How does a nanobody grip a surface made of both an exposed strand and neighbouring helices? A strand offers backbone hydrogen bonds that depend on alignment, while these helices present greasy side chains alongside charged ones. The target is an IrrE N-terminal-like domain-containing protein from Corynebacterium aquilae.

Target sequence: MAYSAGIRIIWHNGHARGYYDNERRVISLRNGMSDREARSTLAHELGHALHGDTPTPDPVLHARQERRANEFAARLLIDPAELAVAEAAYGADTFTLARELDVSPHLIDTFRATVRTR

Starting nanobody: QVQLVESGGGLVQPGGSLRLSCAASGFTFPVLLHAWFRQAPGKEREGVSWLIPQSDTATYVDSVKDRFTISRHNANNTVYLQMNMLKPEDTAIYYCAAVAFEIGFLEIVILIYWGQGTQVTVSS

This is the structural model for those sequences.
């Protein structure tokens, strides 16, 4: 038997680029982001949703939650073969690669540092 | 209507193998992601492996890399997790998951489906 969790995508104004609210089952994205940033933020928040993450004041646990969400987003959005081709064509600059692969720059860094080397 | 049915769990000695199956049925939307998660006693649920059907891209967390293999068989809509060289720390309830988007008139909804889980116990 399968259980479903419907997660609505809503939009907000304010400081944070996105958040996942486990109690309300929503992902909220900040208005005004580029498509690249919105897509990357959504993938990050989906990582929180799949892990059932909730807000925590513990900085060690918070960092772990953020790391897992970033690694999930990088693995979901970055095709290793496409990154290798882009590196060969354009070099290793994170911002150039982020533009070519249409993801936020920090996901390029995450992929290289944790996903590719592991 | 949607069903995810795990099978293949059990008790195995260290170094042994198990093959988990997740039979999926009843989807009316494209499945964008298949995944295996596990939850050990007293621990948080953690991702193990993901499969993106469109690109046939498989991903693994470091602790299972080179020991576990995720795959799918399109004809029977089943996702597998082959688990080799099992260790006591692999003991957990293993869940399959599927993620789909539903694009409605007023909103996009992410649908996450979970199976009920299958127990894997690795013990001498």
């Amino acid at each position: 038997m399968a259980y479903s969790a419907g997660i609505r995508i809503i939009w907000h104004n304010g400081h944070a680029r996105g958040y996942y609210d486990n109690e309300r089952r929503v992902i909220s994205l900040r208005n005004g982001m580029s498509d690249r940033e919105a897509r990357s933020t959504l993938a990050h928040e989906l990582g929180h949703a799949l892990h059932g993450d909730t807000p925590t004041p513990d900085p060690v646990l918070h960092a772990r939650q953020e790391r897992r969400a970033n690694e999930f987003a990088a693995r979901l959005l970055i095709d290793p073969a496409e990154l290798a081709v882009a590196e060969a064509a354009y070099g290793a600059d994170t911002f150039t690669l982020a533009r070519e692969l249409d993801v936020s720059p920090h996901l390029i860094d995450t992929f290289r540092a944790t996903v590719r080397t592991r | 209507q949607v069903q995810l049915v795990e099978s293949g769990g059990g008790l195995v000695q260290p170094g042994g193998s198990l093959r988990l199956s997740c039979a999926a049925s009843g989807f009316t939307f494209p499945v964008l992601l298949h995944a295996w998660f596990r939850q050990a006693p007293g621990k948080e649920r953690e991702g193990v492996s993901w499969l993106i059907p469109q690109s046939d891209t498989a991903t693994y967390v470091d602790s299972v890399k080179d020991r576990f293999t995720i795959s799918r068989h399109n004809a029977n809509n089943t996702v597998y997790l082959q688990m080799n060289m099992l260790k006591p720390e692999d003991t957990a309830i293993y869940y399959c998951a599927a993620v789909a988007f539903e694009i409605g008139f007023l909103e996009i909804v992410i649908l996450i489906y979970w199976g009920q889980g299958t127990q894997v116990t690795v013990s001498s």

All structures and outcomes here come from a computer model and, though plausible, are untested by experiment. Numbering is sequential along each chain and follows no antibody scheme. Each variant is built on, and compared with, the running best, initially the starting nanobody.

## Variant 1: three loops

Binder L33 in CDR1 packs on target F72, I52 in CDR2 on target L76, and V109 in CDR3 on target G6. What follows from L to F at position 33, I to E at position 52 and V to A at position 109?

Result: Predicted affinity is lower, and no reliable pose emerges. Placing a charge against a leucine may be costly, but the three mutations cannot be judged separately.

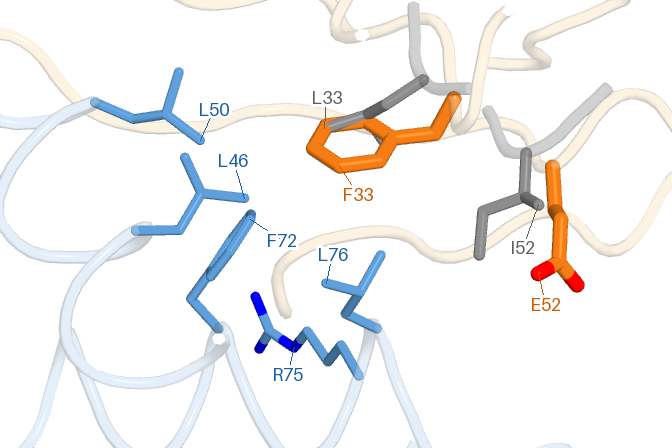
L to F at position 33 and I to E at position 52 near target F72 and L76, with old side chains gray, new ones orange and target residues blue. Here and below, any dashes link polar atoms that lie close in one sampled model; the discussion ignores those that don't recur across predictions.

## Variant 2: an aromatic in CDR3

Binder I112 makes a backbone hydrogen bond with target A5 and rests against target I7 and L50. What does I to F at position 112 do?

Result: The mutation is expected to hurt. The model cannot place this variant with confidence, perhaps because a rigid ring fits poorly between strand and helix.

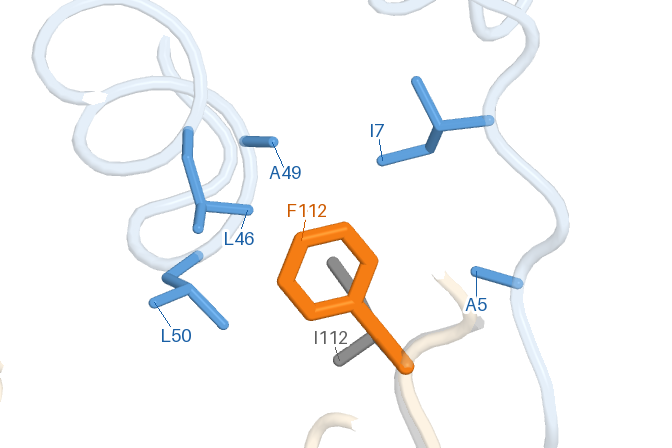
I to F at position 112, overlaid on the earlier pose, with target A5, I7 and L50.

## Variant 3: an acid at 113

Binder Y113 in CDR3 lies against target S4. How does Y to E at position 113 fare?

Result: It is predicted to be harmless, with no gain, so the running best stays. The glutamate only grazes target Y3 and S4, and binder I108 loses its packing on target I9. The tyrosine ring apparently contributes little.

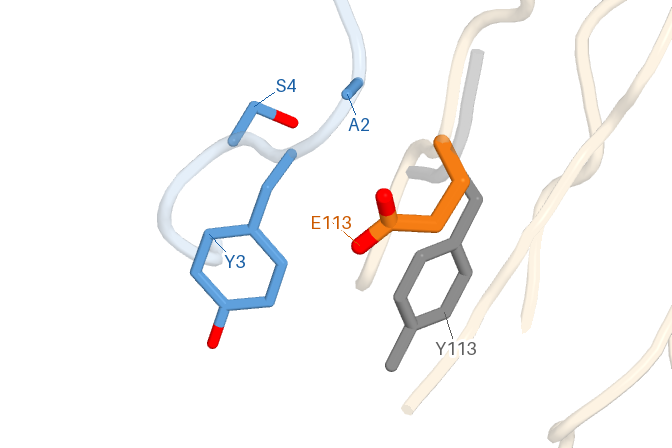
Y to E at position 113 beside target Y3 and S4.

## Variant 4: two similar side chains

Binder I110 pairs its backbone with target I7 and packs on target I9 and L46, while binder Y113 touches target S4. What about I to L at position 110 with Y to F at position 113?

Result: Predicted affinity is about the same, and neither mutation is kept. L110 retains the backbone bond but packs on target I7 instead, and F113 shifts to target Y3. The new nonpolar contacts may simply replace the old.

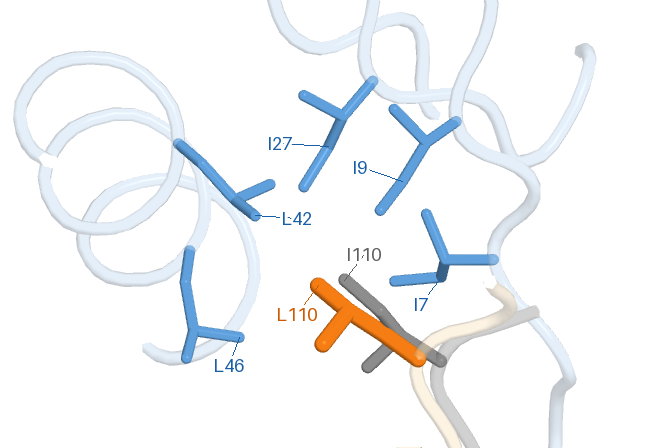
I to L at position 110 among target I7, I9, L42 and L46.

## Variant 5: a base at 113

Binder Y113 still rests on target S4. What is the effect of Y to R at position 113?

Result: The mutation is expected neither to help nor to hurt, and is not kept. Arginine brushes target A5, and binder I108 again loses its packing on target I9. Tolerance of either charge suggests a largely exposed position.

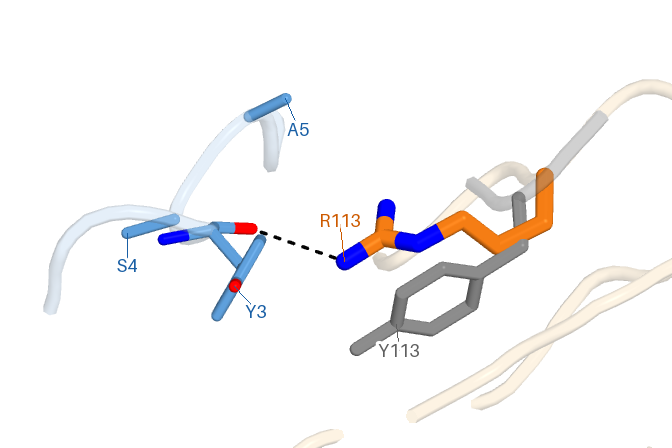
Y to R at position 113 near target Y3, S4 and A5.

## Variant 6: a longer side chain in CDR2

Binder T57 has no lasting contact with the target. What comes of T to R at position 57?

Result: Predicted affinity is higher, and this becomes the running best. R57 hydrogen-bonds to the backbone of target R75, L76 and I78 and packs on target D79. A helix ends here, leaving carbonyl oxygens that a long, positive hydrogen-bond donor can probably reach and satisfy.

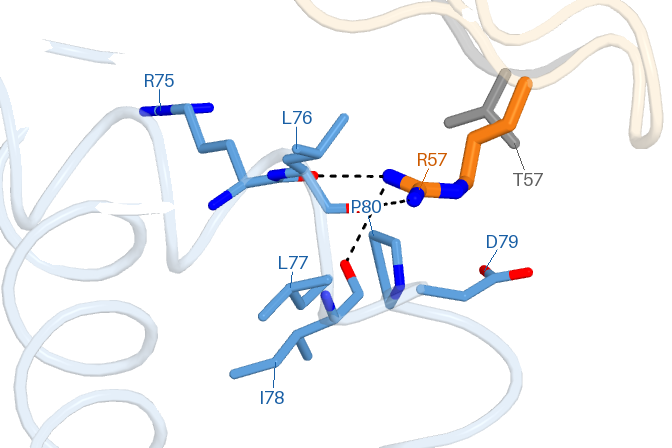
T to R at position 57 with target R75, L76, I78 and D79.

## Variant 7: a shorter side chain in CDR1

Binder L33 sits against the ring of target F72. How does L to V at position 33 compare?

Result: It is predicted to be harmful. Valine loses F72 and makes only glancing contact with target L76, so leucine's extra reach seems to matter.

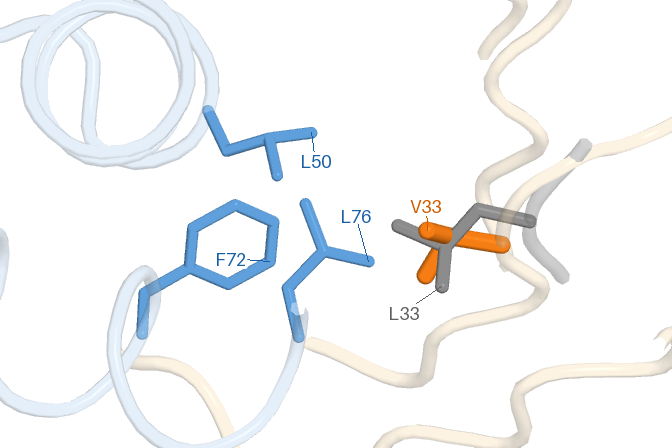
L to V at position 33 near target F72 and L76.

## Variant 8: around a target phenylalanine

Binder L33 and W50, the latter in CDR2, both pack on target F72, and binder Y113 touches target S4. What happens with L to D at position 33, W to S at position 50 and Y to L at position 113?

Result: Predicted affinity is much lower, with no dependable pose. Since position 113 tolerates other substitutions, the likelier cause is the loss of nonpolar cover for F72, though neither of the other mutations is isolated.

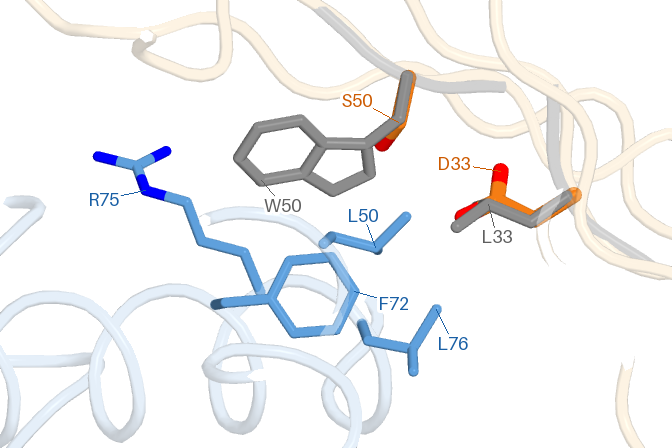
L to D at position 33 and W to S at position 50, overlaid on the earlier pose, with target F72, R75 and L76.

## Variant 9: positions 57 and 112

Binder R57 bonds to the backbone at the target's helix end, and binder I112 packs on target I7 and L50. What do R to N at position 57 and I to D at position 112 bring?

Result: Together they are expected to hurt. N57 barely reaches the helix end. D112 hydrogen-bonds to target S4 and forms a salt bridge with target R25, while binder W114 loses its backbone bond to target Y3. Despite some added packing elsewhere, the new polar contacts apparently cannot repay these losses.

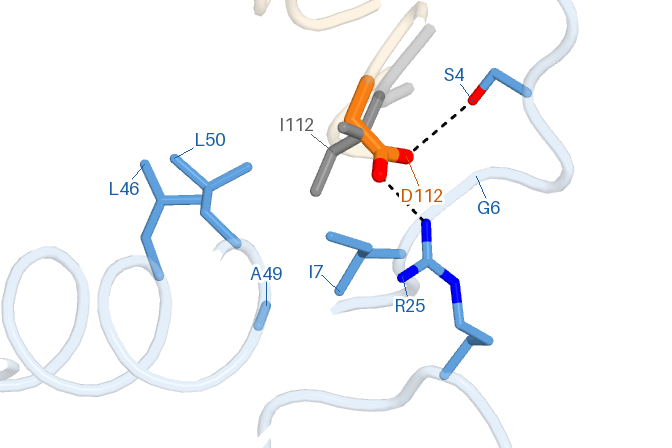
I to D at position 112 with target S4, I7, R25 and L50.

## Variant 10: two charges in CDR3

Binder I108 and I110 make backbone bonds with target I9 and I7 respectively, and both pack on I9. What follows from I to D at position 108 and I to R at position 110?

Result: The pair is predicted to be very harmful, and the model finds no convincing pose. Charges along this nonpolar strip may disrupt strand pairing, although the variant cannot show which matters more.

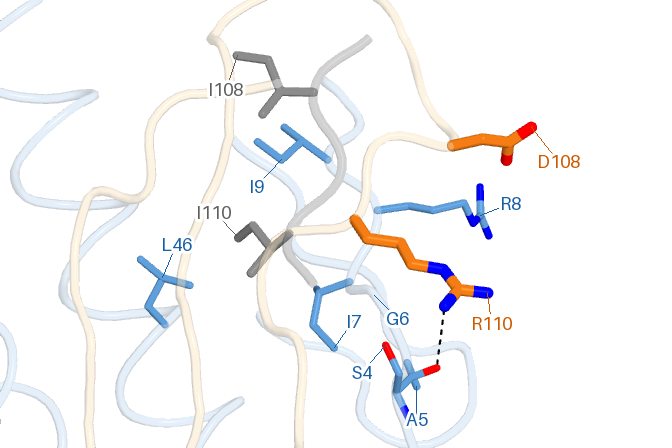
I to D at position 108 and I to R at position 110 along target I7, R8 and I9.

## Variant 11: an acid at 108

Binder I108 both pairs with and packs on target I9. What does I to E at position 108 do alone?

Result: The mutation is expected to help, and joins the running best. E108 keeps both interactions, binder F101 gains packing on target I9, and binder D62 gains a salt bridge with target R118. Glutamate's methylenes may supply the packing while its charge stays in water. This points suspicion in variant 10 toward the arginine, though aspartate is shorter and need not behave like glutamate.

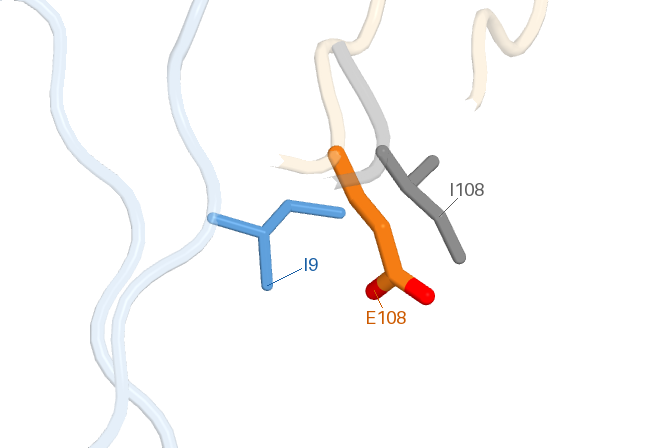
I to E at position 108 beside target I9.

## Variant 12: CDR2 and CDR3 together

Binder W50 packs on target F72 and R75. In CDR3, F105 has no persistent contact and L111 skims target A5 and G6. How do W to L at position 50, F to P at position 105 and L to T at position 111 fare?

Result: Predicted affinity is higher, and all three are carried forward. Binder L50 packs on target F72 and L76, T111 settles on target G6, and P105 stays clear. Binder I110 gains target L42 and binder I112 gains target L46 and A49, although binder F101 leaves target I9. The nanobody may sit more snugly, but no single mutation can take the credit.

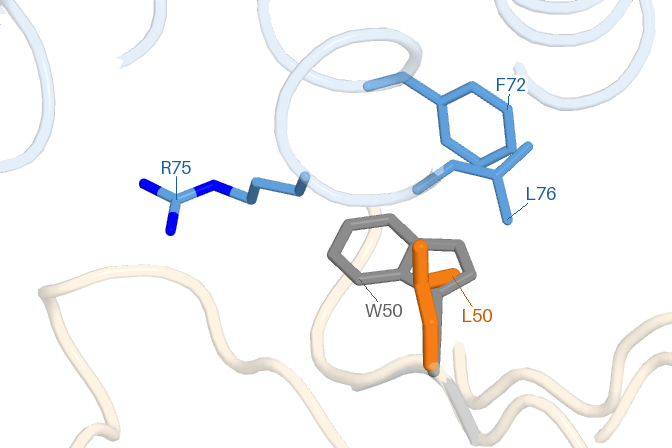
W to L at position 50 with target F72, R75 and L76.

## Variant 13: positions 50, 58 and 109

Binder L50 touches target F72 and L76, binder A58 in CDR2 has no regular contact, and binder V109 packs on target G6 and I7. What about L to W at position 50, A to G at position 58 and V to I at position 109?

Result: This set is expected to hurt. W50 trades target L76 for R75, and binder I112 loses target L46. G58 remains out of contact, and I109 keeps valine's partners. This fits a preference for leucine at 50, though glycine's flexibility or isoleucine's bulk could also contribute.

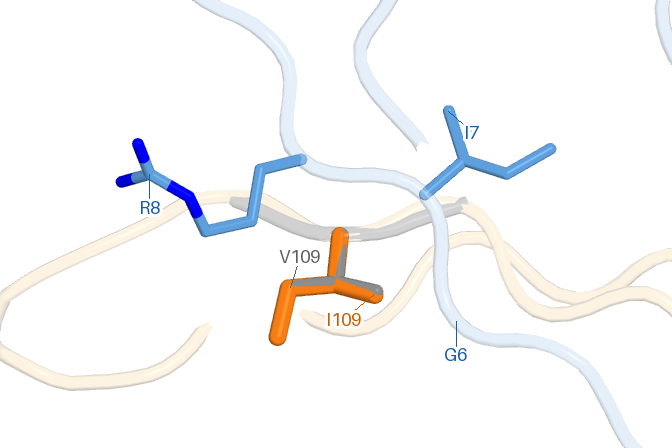
V to I at position 109 beside target G6, I7 and R8.

## Variant 14: elsewhere in CDR3

Neither binder A100 nor I103 touches the target consistently. What comes of A to T at position 100 and I to A at position 103?

Result: The pair is predicted to be helpful and enters the running best. Neither new residue makes steady contact either, so the contacts do not explain the gain.

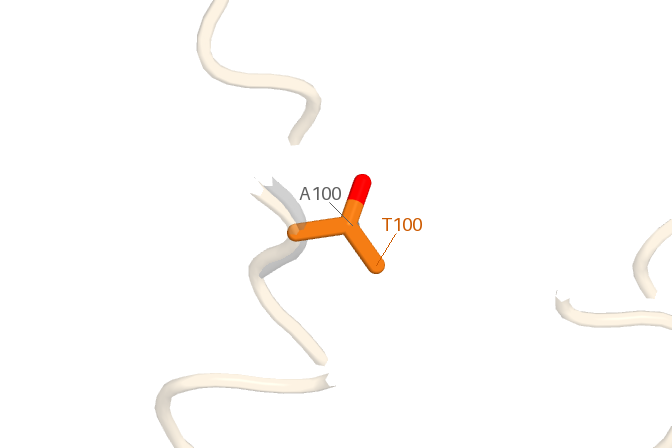
A to T at position 100, with no target residue close enough to draw.

## Variant 15: two amides

Binder T111 lightly touches target S4, A5 and G6. Binder I112 pairs with target A5 and packs on target I7, L46, A49 and L50. What do T to N at position 111 and I to Q at position 112 do?

Result: Predicted affinity is lower. N111 grazes target G6, while Q112 loses the backbone bond and packs only on target L50, which binder V99 now also touches. An amide probably suits this greasy pocket poorly, though the asparagine may share the blame.

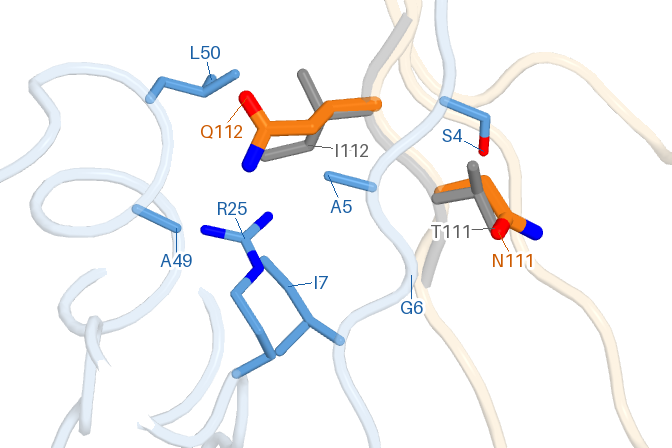
T to N at position 111 and I to Q at position 112 with target A5, G6, I7 and L50.

## The overall best

Variant 14 is the best design, with a confidently modelled interface and a much higher predicted affinity than the start. It carries L50, R57, T100, A103, P105, E108 and T111.

Final nanobody: QVQLVESGGGLVQPGGSLRLSCAASGFTFPVLLHAWFRQAPGKEREGVSLLIPQSDRATYVDSVKDRFTISRHNANNTVYLQMNMLKPEDTAIYYCAAVTFEAGPLEEVITIYWGQGTQVTVSS

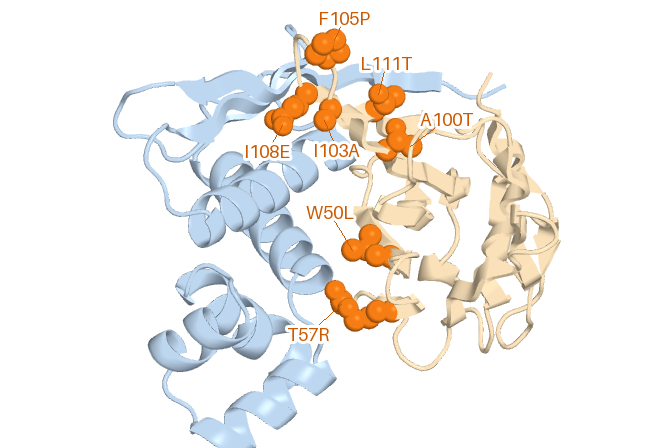
The final complex, with the target pale blue, the binder pale orange and side chains that differ from the start as orange spheres.

## What this target wants

The predictions favor a binder that extends the target's sheet, with the backbones of binder positions 108, 110, 112 and 114 pairing with target I9, I7, A5 and Y3. Position 112 appears to need an aliphatic side chain, since every variant replacing its isoleucine, whether with a ring, an acid or an amide, has lower predicted affinity. Position 110 accepts isoleucine or leucine, and charge there is suspect. Glutamate suits 108, and 113 is permissive.

On the helices, the predictions favor nonpolar cover for target F72 and L76, with leucine at binder 33, probably leucine at 50, and isoleucine retained at 52. Binder F37 and W114 cover target L50. Arginine at binder 57 satisfies the backbone at the helix end, while binder E44 pairs with target R64 and R68, and binder D62 with target R75 and R118. They argue against shortening 33 or 57, and against putting polar groups into the greasy patches, even when a new salt bridge results.